The target was a bacterial endonuclease domain-containing protein.

Target sequence: MTGAEKVLWRRLRGNQVGGLHFRRQQIIQGFIVDFYCDSAALAIEVDGDIHLSTQEYDRDRDRSIEGLGIRVLRFSNEQVQRDIEAVLISITTAAIDAPP

Starting nanobody, numbered sequentially: EVQLQESGGGLVQAGGSLRLSCAASGSTISNNDMGWYRQAPGKQREVVAVISSRGGSAYVDSVKGRFTISRDNAKNTVYLQMNSLKPEDTAVYYCNVIAGRYAGDFEWGKGTLVTVSS

In silico complex, binder last:
């Protein structure tokens, strides 16, 4: 796990955020997502790096995961490290949002 | 290049109201979760409100019931309605992307100053 992933996990583990249960490194449709909450159908990715080949893979991957009704929520390393409270509020808001 | 422009700040008496605007240019923000933040003198910048790309919203306890975040995707703009203002709300207010495509790519704007006098 990256430093940012460790920071976020420290806040998510043990159902600390809205009672939501997150698992790390969850496999969904053959892809590994950083964190996953089954009850909210919410997958979380921490990484803002975008390269051309990485973007195409990420789009196909996200499309596959979203096809199961799972929302993919993506944060940058900076946002997690510098504004963790905003990240946590965004996560709890997404957990109660209407599905697509 | 994506840019964020905050506006609507000013001097207001306690109990008054202000409406802040955050206009984005250079890219559409409709698929992003957006936040309003504030930074009081000598303090760290803190989030006060979040609006998801799907319309859900959330607030920190200190502003809950007084502030309302909203968005108008057709205008590529996010708003913060601030009611029942207190001197403790005095700060420079900023908007930024919290989550979604291009998270981390937006530079902070200059912000808009809100001064609440007693």

All structures and binding effects described here were predicted by computer, and none was measured in a laboratory.

## Trial 1: S52H/R54M

In the binder's CDR2, S52 hydrogen-bonded to target D97, while R54 lay against target R71, D97 and P100 and bonded to the A98 backbone. Given S52H/R54M, the binder was predicted to bind far worse. No reliable pose emerged, so the cause was unclear, though lost hydrogen bonds may have contributed. The starting design remained the reference, the running best against which each trial was compared.

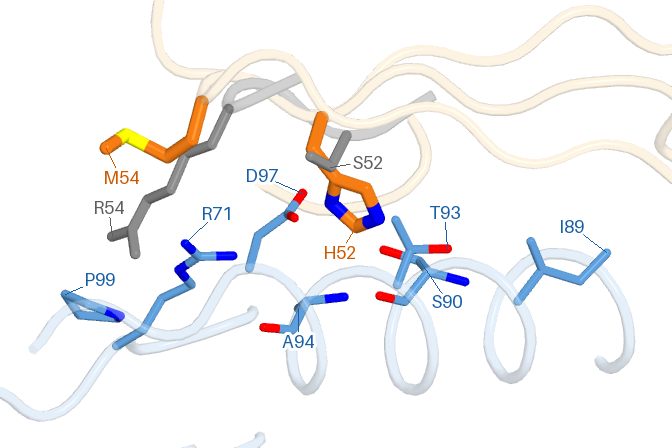
S52H/R54M near target R71 and D97, with old side chains gray, new ones orange and target residues blue. Each close-up shows one of several predicted models, with close polar atoms joined by dashes; a bond that most other predictions lack is treated as absent in the text.

## Trial 2: D33L/R101K

Binder D33, in CDR1, formed a salt bridge with target R71 and a hydrogen bond with S90; binder R101, in CDR3, grazed target Q55. D33L/R101K was likely a large setback and was dropped. The complex could not be modelled with confidence. Leucine can make neither of aspartate's polar contacts, a possible cost.

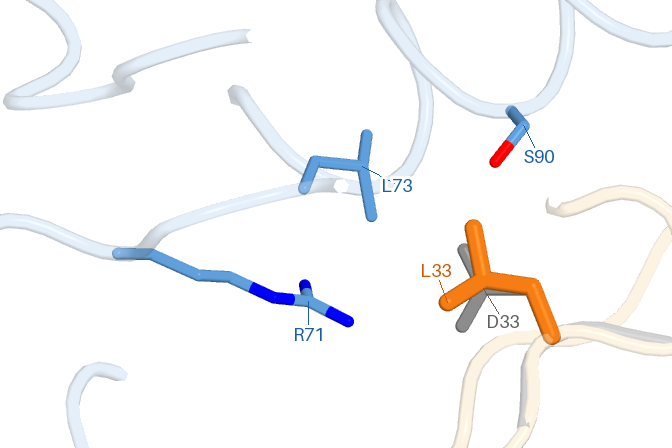
D33L laid onto the earlier pose, beside target R71, L73 and S90.

## Trial 3: D33Y/A58N

Binder D33 changed again, alongside CDR2's A58, which only brushed target I89 and T93. The predicted takeaway for D33Y/A58N was that binding improved, making this the new reference. Y33 rested against target L73, S90 and A94, while N58 met I89 and hydrogen-bonded to T92. Broader surface coverage plausibly outweighed the lost salt bridge, although neither mutation was tested alone.

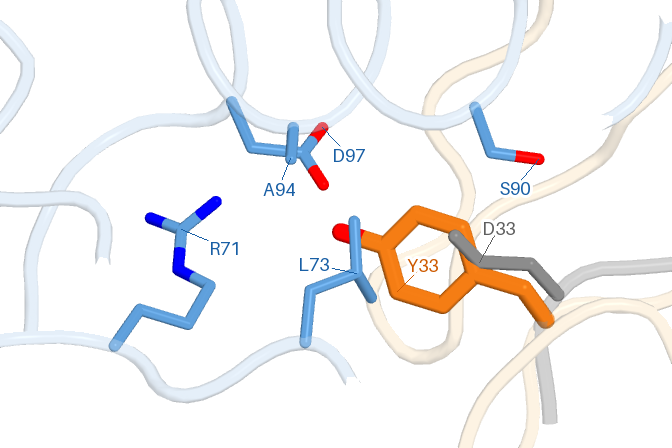
D33Y among target R71, L73, S90, A94 and D97.

## Trial 4: Y33V/D105P

Binder Y33 covered target L73, S90 and A94, whereas CDR3's D105 scarcely reached target H51. Y33V/D105P could be thought of as neutral for predicted binding, and the reference stood. V33 kept only target S90, but P105 met Q79, and binder R101 and A103 engaged target R74. These CDR3 gains may have offset the smaller side chain at 33.

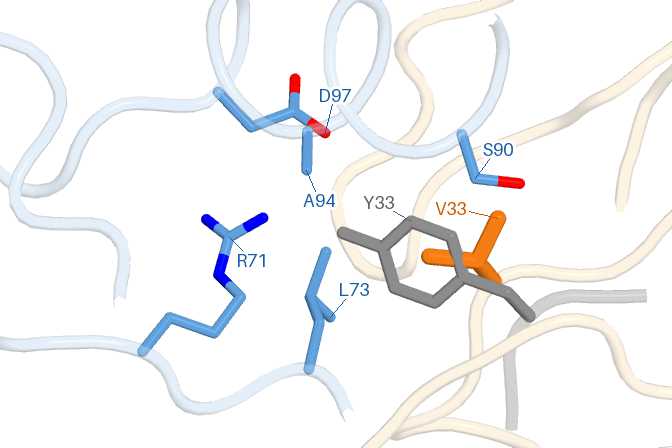
Y33V beside target L73, S90 and A94.

## Trial 5: Y33H/V97I

Binder Y33, on the same patch, was mutated with CDR3's V97, whose backbone hydrogen-bonded to target Q79. With Y33H/V97I, the binder was expected to bind worse, so neither was kept. H33 still touched target L73 and A94 and bonded to S90, but I97 had no lasting contact, and binder R101 approached target R74. The missing backbone bond and the neighboring positive charges may both have hurt.

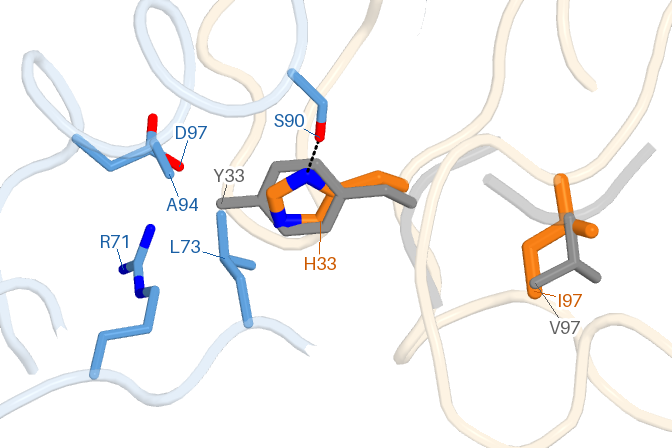
The Y33H/V97I variant near target L73, S90 and A94.

## Trial 6: R101Q/Y102L

In CDR3, binder R101 leaned on target R59, and Y102 touched and hydrogen-bonded to target Q55. R101Q/Y102L was likely a wash, leaving the reference unchanged. Q101 bonded to target D62, while L102 made no persistent contact. One polar contact may simply have replaced another.

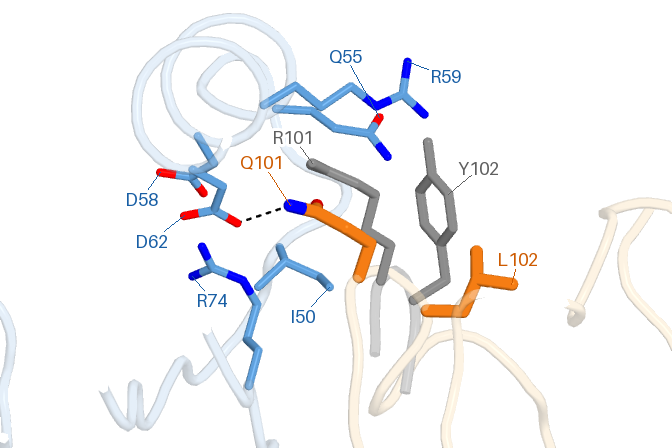
R101Q/Y102L near target Q55, R59 and D62.

## Trial 7: I98N/A99E

Binder I98, in CDR3, sat against target F75 and A86 and made a backbone bond to Q79; binder A99 touched target L73 and F75. For I98N/A99E, the prediction was that binding deteriorated, and the pair was discarded. Neither new residue held a contact, the pose shifted, and binder Y33 left target L73 and S90. This hydrophobic patch probably offered polar side chains little in return for shedding water.

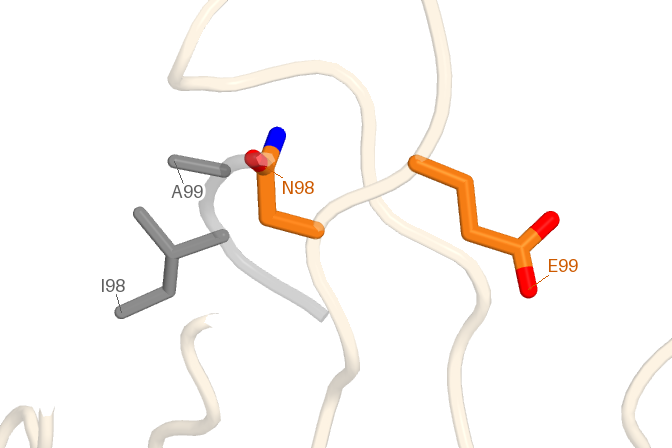
I98N/A99E, with the old binder laid onto the new pose and no target residue close enough to draw.

## Trial 8: Y33D/N58D

Binder Y33 lay over target L73, S90 and A94, and binder N58 contacted target I89 and T92. Y33D/N58D amounted to a large predicted downgrade and was rejected. No dependable pose was found. Because the variant differed from the starting design only at 58, aspartate there was the likely problem, perhaps through placing a charge beside hydrophobic target I89.

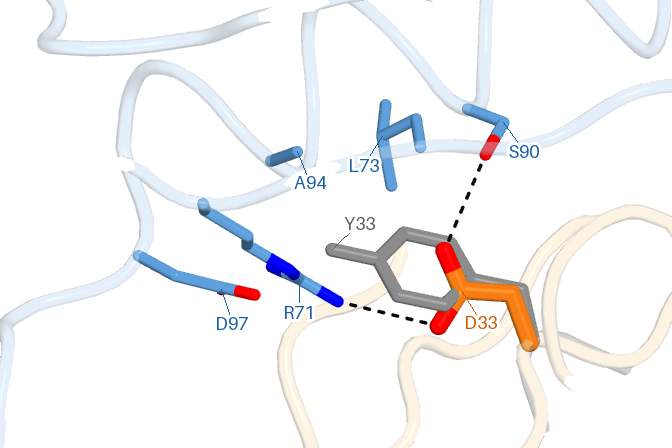
Y33D beside target R71, L73, S90 and A94.

## Trial 9: Y33W/N58P

The same binder residues, Y33 over target L73 and N58 bonded to target T92, were changed again. Given Y33W/N58P, the binder was predicted to bind far worse, and the reference stayed. Its placement was uncertain, leaving no contacts to interpret. Tryptophan may have been too bulky, or proline may have distorted the backbone while removing a hydrogen bond.

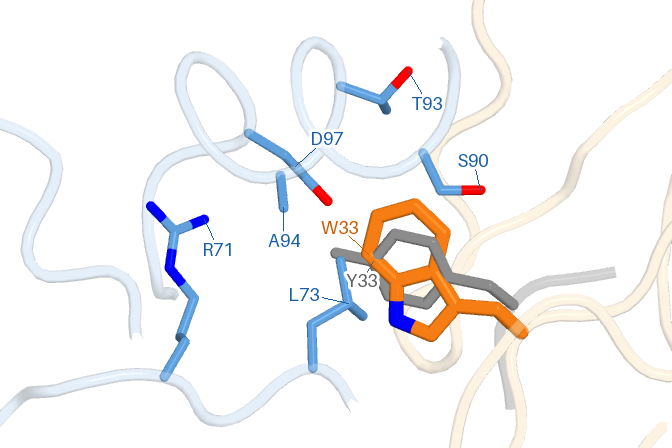
Y33W among target R71, L73, S90, T93 and A94.

## Trial 10: Y33A/V50T

Binder Y33 and CDR2's V50 both touched target S90, with Y33 also covering L73 and A94, and V50 covering I89. Y33A/V50T was likely a major setback and was not retained. No trustworthy complex formed. Removing a ring while swapping a nearby methyl for a hydroxyl plausibly sacrificed too much nonpolar contact.

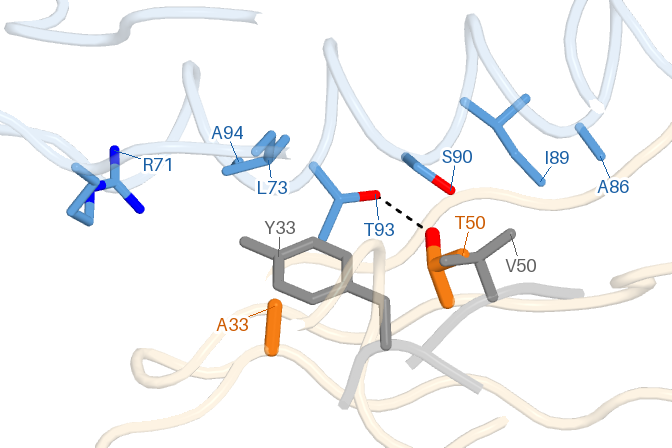
Y33A/V50T near target L73, I89, S90 and A94.

## Trial 11: S52G/G56S

Within CDR2, binder S52 hydrogen-bonded to target D97, while G56 only skimmed target T93 and D97. The computed takeaway for S52G/G56S was that binding improved, and both mutations entered the reference. G52 made little contact, but S56 nestled against target I96 and D97 and hydrogen-bonded to both. Binder Y33 also gained a bond to target D97. Relocating the serine apparently let the binder surround this acidic residue more fully.

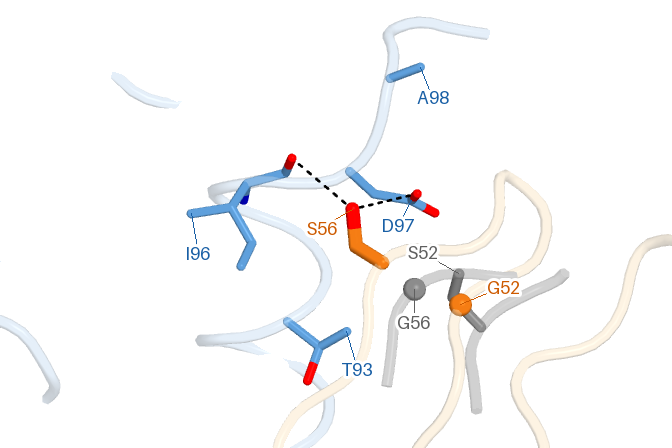
S52G/G56S beside target T93, I96, D97 and A98.

## Trial 12: R54G/D105I

Binder R54 stretched along target D97, A98 and P100, bonding to the P99 backbone and, through its own backbone, to D97. Binder D105 had no stable contact. R54G/D105I was a predicted upgrade and became the reference. G54 kept the bond to target D97, I105 made no steady contact, and several contacts elsewhere vanished. The contacts did not explain the gain, though glycine may have eased the CDR2 turn.

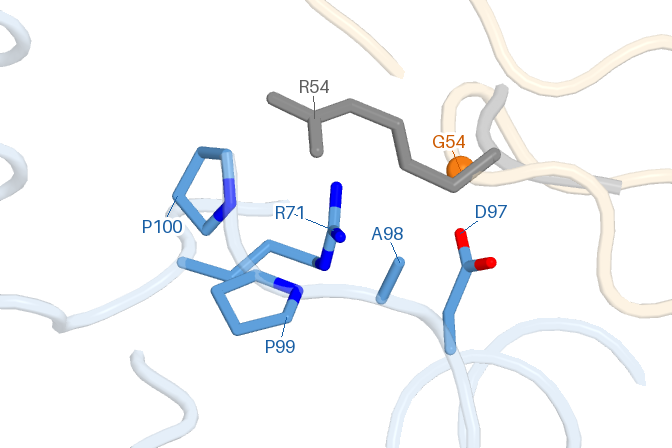
R54G near target R71, D97, A98, P99 and P100.

## Trial 13: S53F/S56D

In CDR2, binder S53 hydrogen-bonded to target R71 and D97, and S56 to target I96 and D97. With S53F/S56D, the binder was expected to bind far worse, so both serines stayed. Each new residue kept a backbone bond to target D97, but the bonds to R71 and I96 disappeared, and D56 put a negative charge beside D97. Repulsion and the missing hydroxyls probably both contributed.

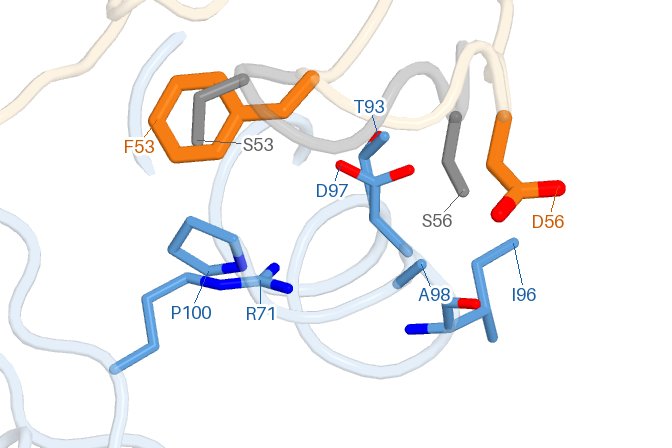
S53F/S56D near target R71, I96 and D97.

## Trial 14: Y33L/G52R

Binder Y33 now hydrogen-bonded to target R71 and D97 and also touched L73, T93 and A94; binder G52 had only slight contact with target T93 and D97. Y33L/G52R was likely a setback and was left behind. The binder adopted a different pose, in which R52 formed a salt bridge with target D97 and L33 touched only that residue. The new charge pair seemingly could not repay the loss of tyrosine's wider contacts.

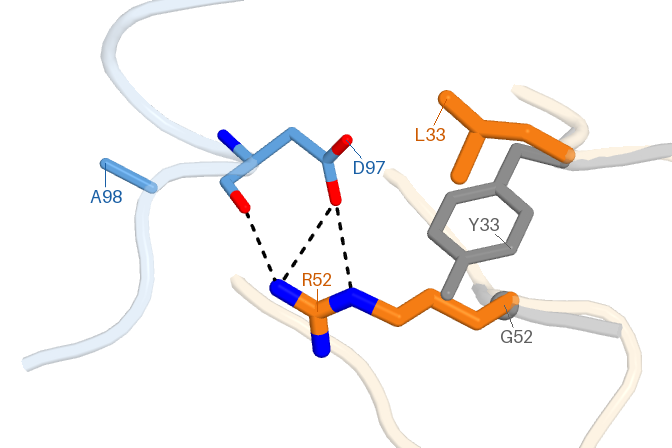
Y33L/G52R near target D97 and A98, with the old binder laid onto the new pose.

## Trial 15: G54P/A103L

Binder G54 made a backbone bond to target D97, and CDR3's A103 lightly touched target R74 and Q79. The predicted takeaway for G54P/A103L was that binding deteriorated sharply, and the reference held. P54 lost its contact, L103 merely grazed target I50, and binder S53 and G55 lost bonds to target R71 and D97, respectively. Proline is rigid and lacks a backbone NH, so it may have disrupted the turn, though leucine's share was unknown.

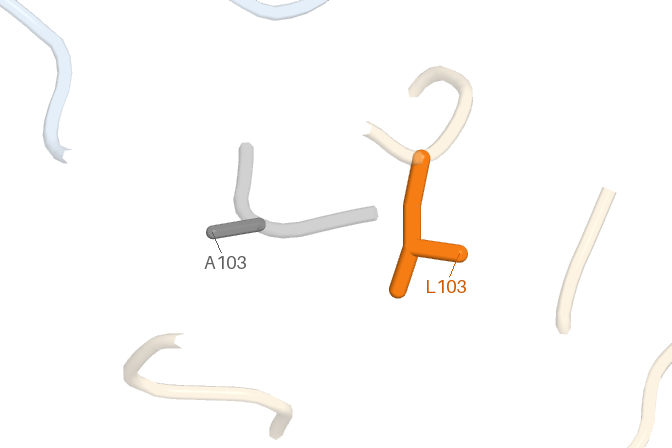
A103L, with the old binder laid onto the new pose and no target residue close enough to draw.

## Trial 16: N32Y/Y102K

Binder N32, in CDR1, had no sustained contact, while binder Y102 hydrogen-bonded to target R59. N32Y/Y102K could be thought of as an upgrade to predicted binding, and both were kept. Y32 stayed off the target, K102 only brushed target R74, and binder framework residue Y37 gained a bond to target D83. These changes offered no clear explanation.

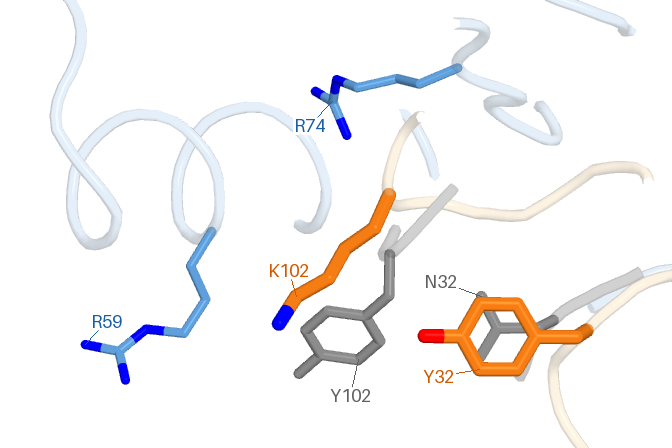
N32Y/Y102K with target R59 and R74.

## What the target wanted

The best design carried N32Y/D33Y/S52G/R54G/G56S/A58N/Y102K/D105I and was predicted, with a confidently modelled interface, to bind far better than the start.

Final sequence: EVQLQESGGGLVQAGGSLRLSCAASGSTISNYYMGWYRQAPGKQREVVAVIGSGGSSNYVDSVKGRFTISRDNAKNTVYLQMNSLKPEDTAVYYCNVIAGRKAGIFEWGKGTLVTVSS

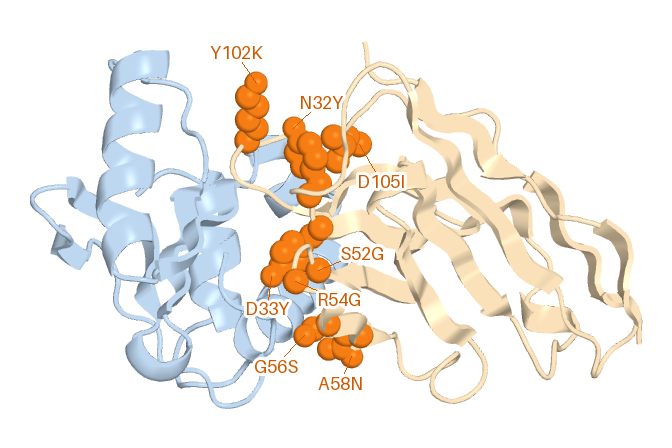
The final complex, with the target pale blue, the binder pale orange and side chains that differ from the start as orange spheres.

Around target D97, the predictions favored a compact CDR2 of small, neutral residues. Binder positions 53 to 56 all made backbone bonds to it, while the serines at 53 and 56 also bonded to target R71 and I96, respectively. Tyrosine at binder position 33 bridged target R71 and D97 and covered T93 and A94, although valine was tolerated earlier alongside D105P.

Along the target helix bearing A86, I89 and T93, the predictions favored nonpolar binder V47 and V50, flanked by Y37 bonding to target D83 and a neutral N58 bonding to target T92. In CDR3, they favored hydrophobic I98 and A99 against target A86, L73 and F75, with backbone bonds to target R74 and Q79. Binder R101 finished in a salt bridge with target E66, though glutamine had been tolerated there alongside Y102L.

The predictions argued against acidic residues at binder positions 56 and 58, polar replacements at 50, 98 and 99, proline at 54 or 58, and bulky residues at 52 or 53. Because mutations came in pairs, these preferences were firmer for regions than for single positions.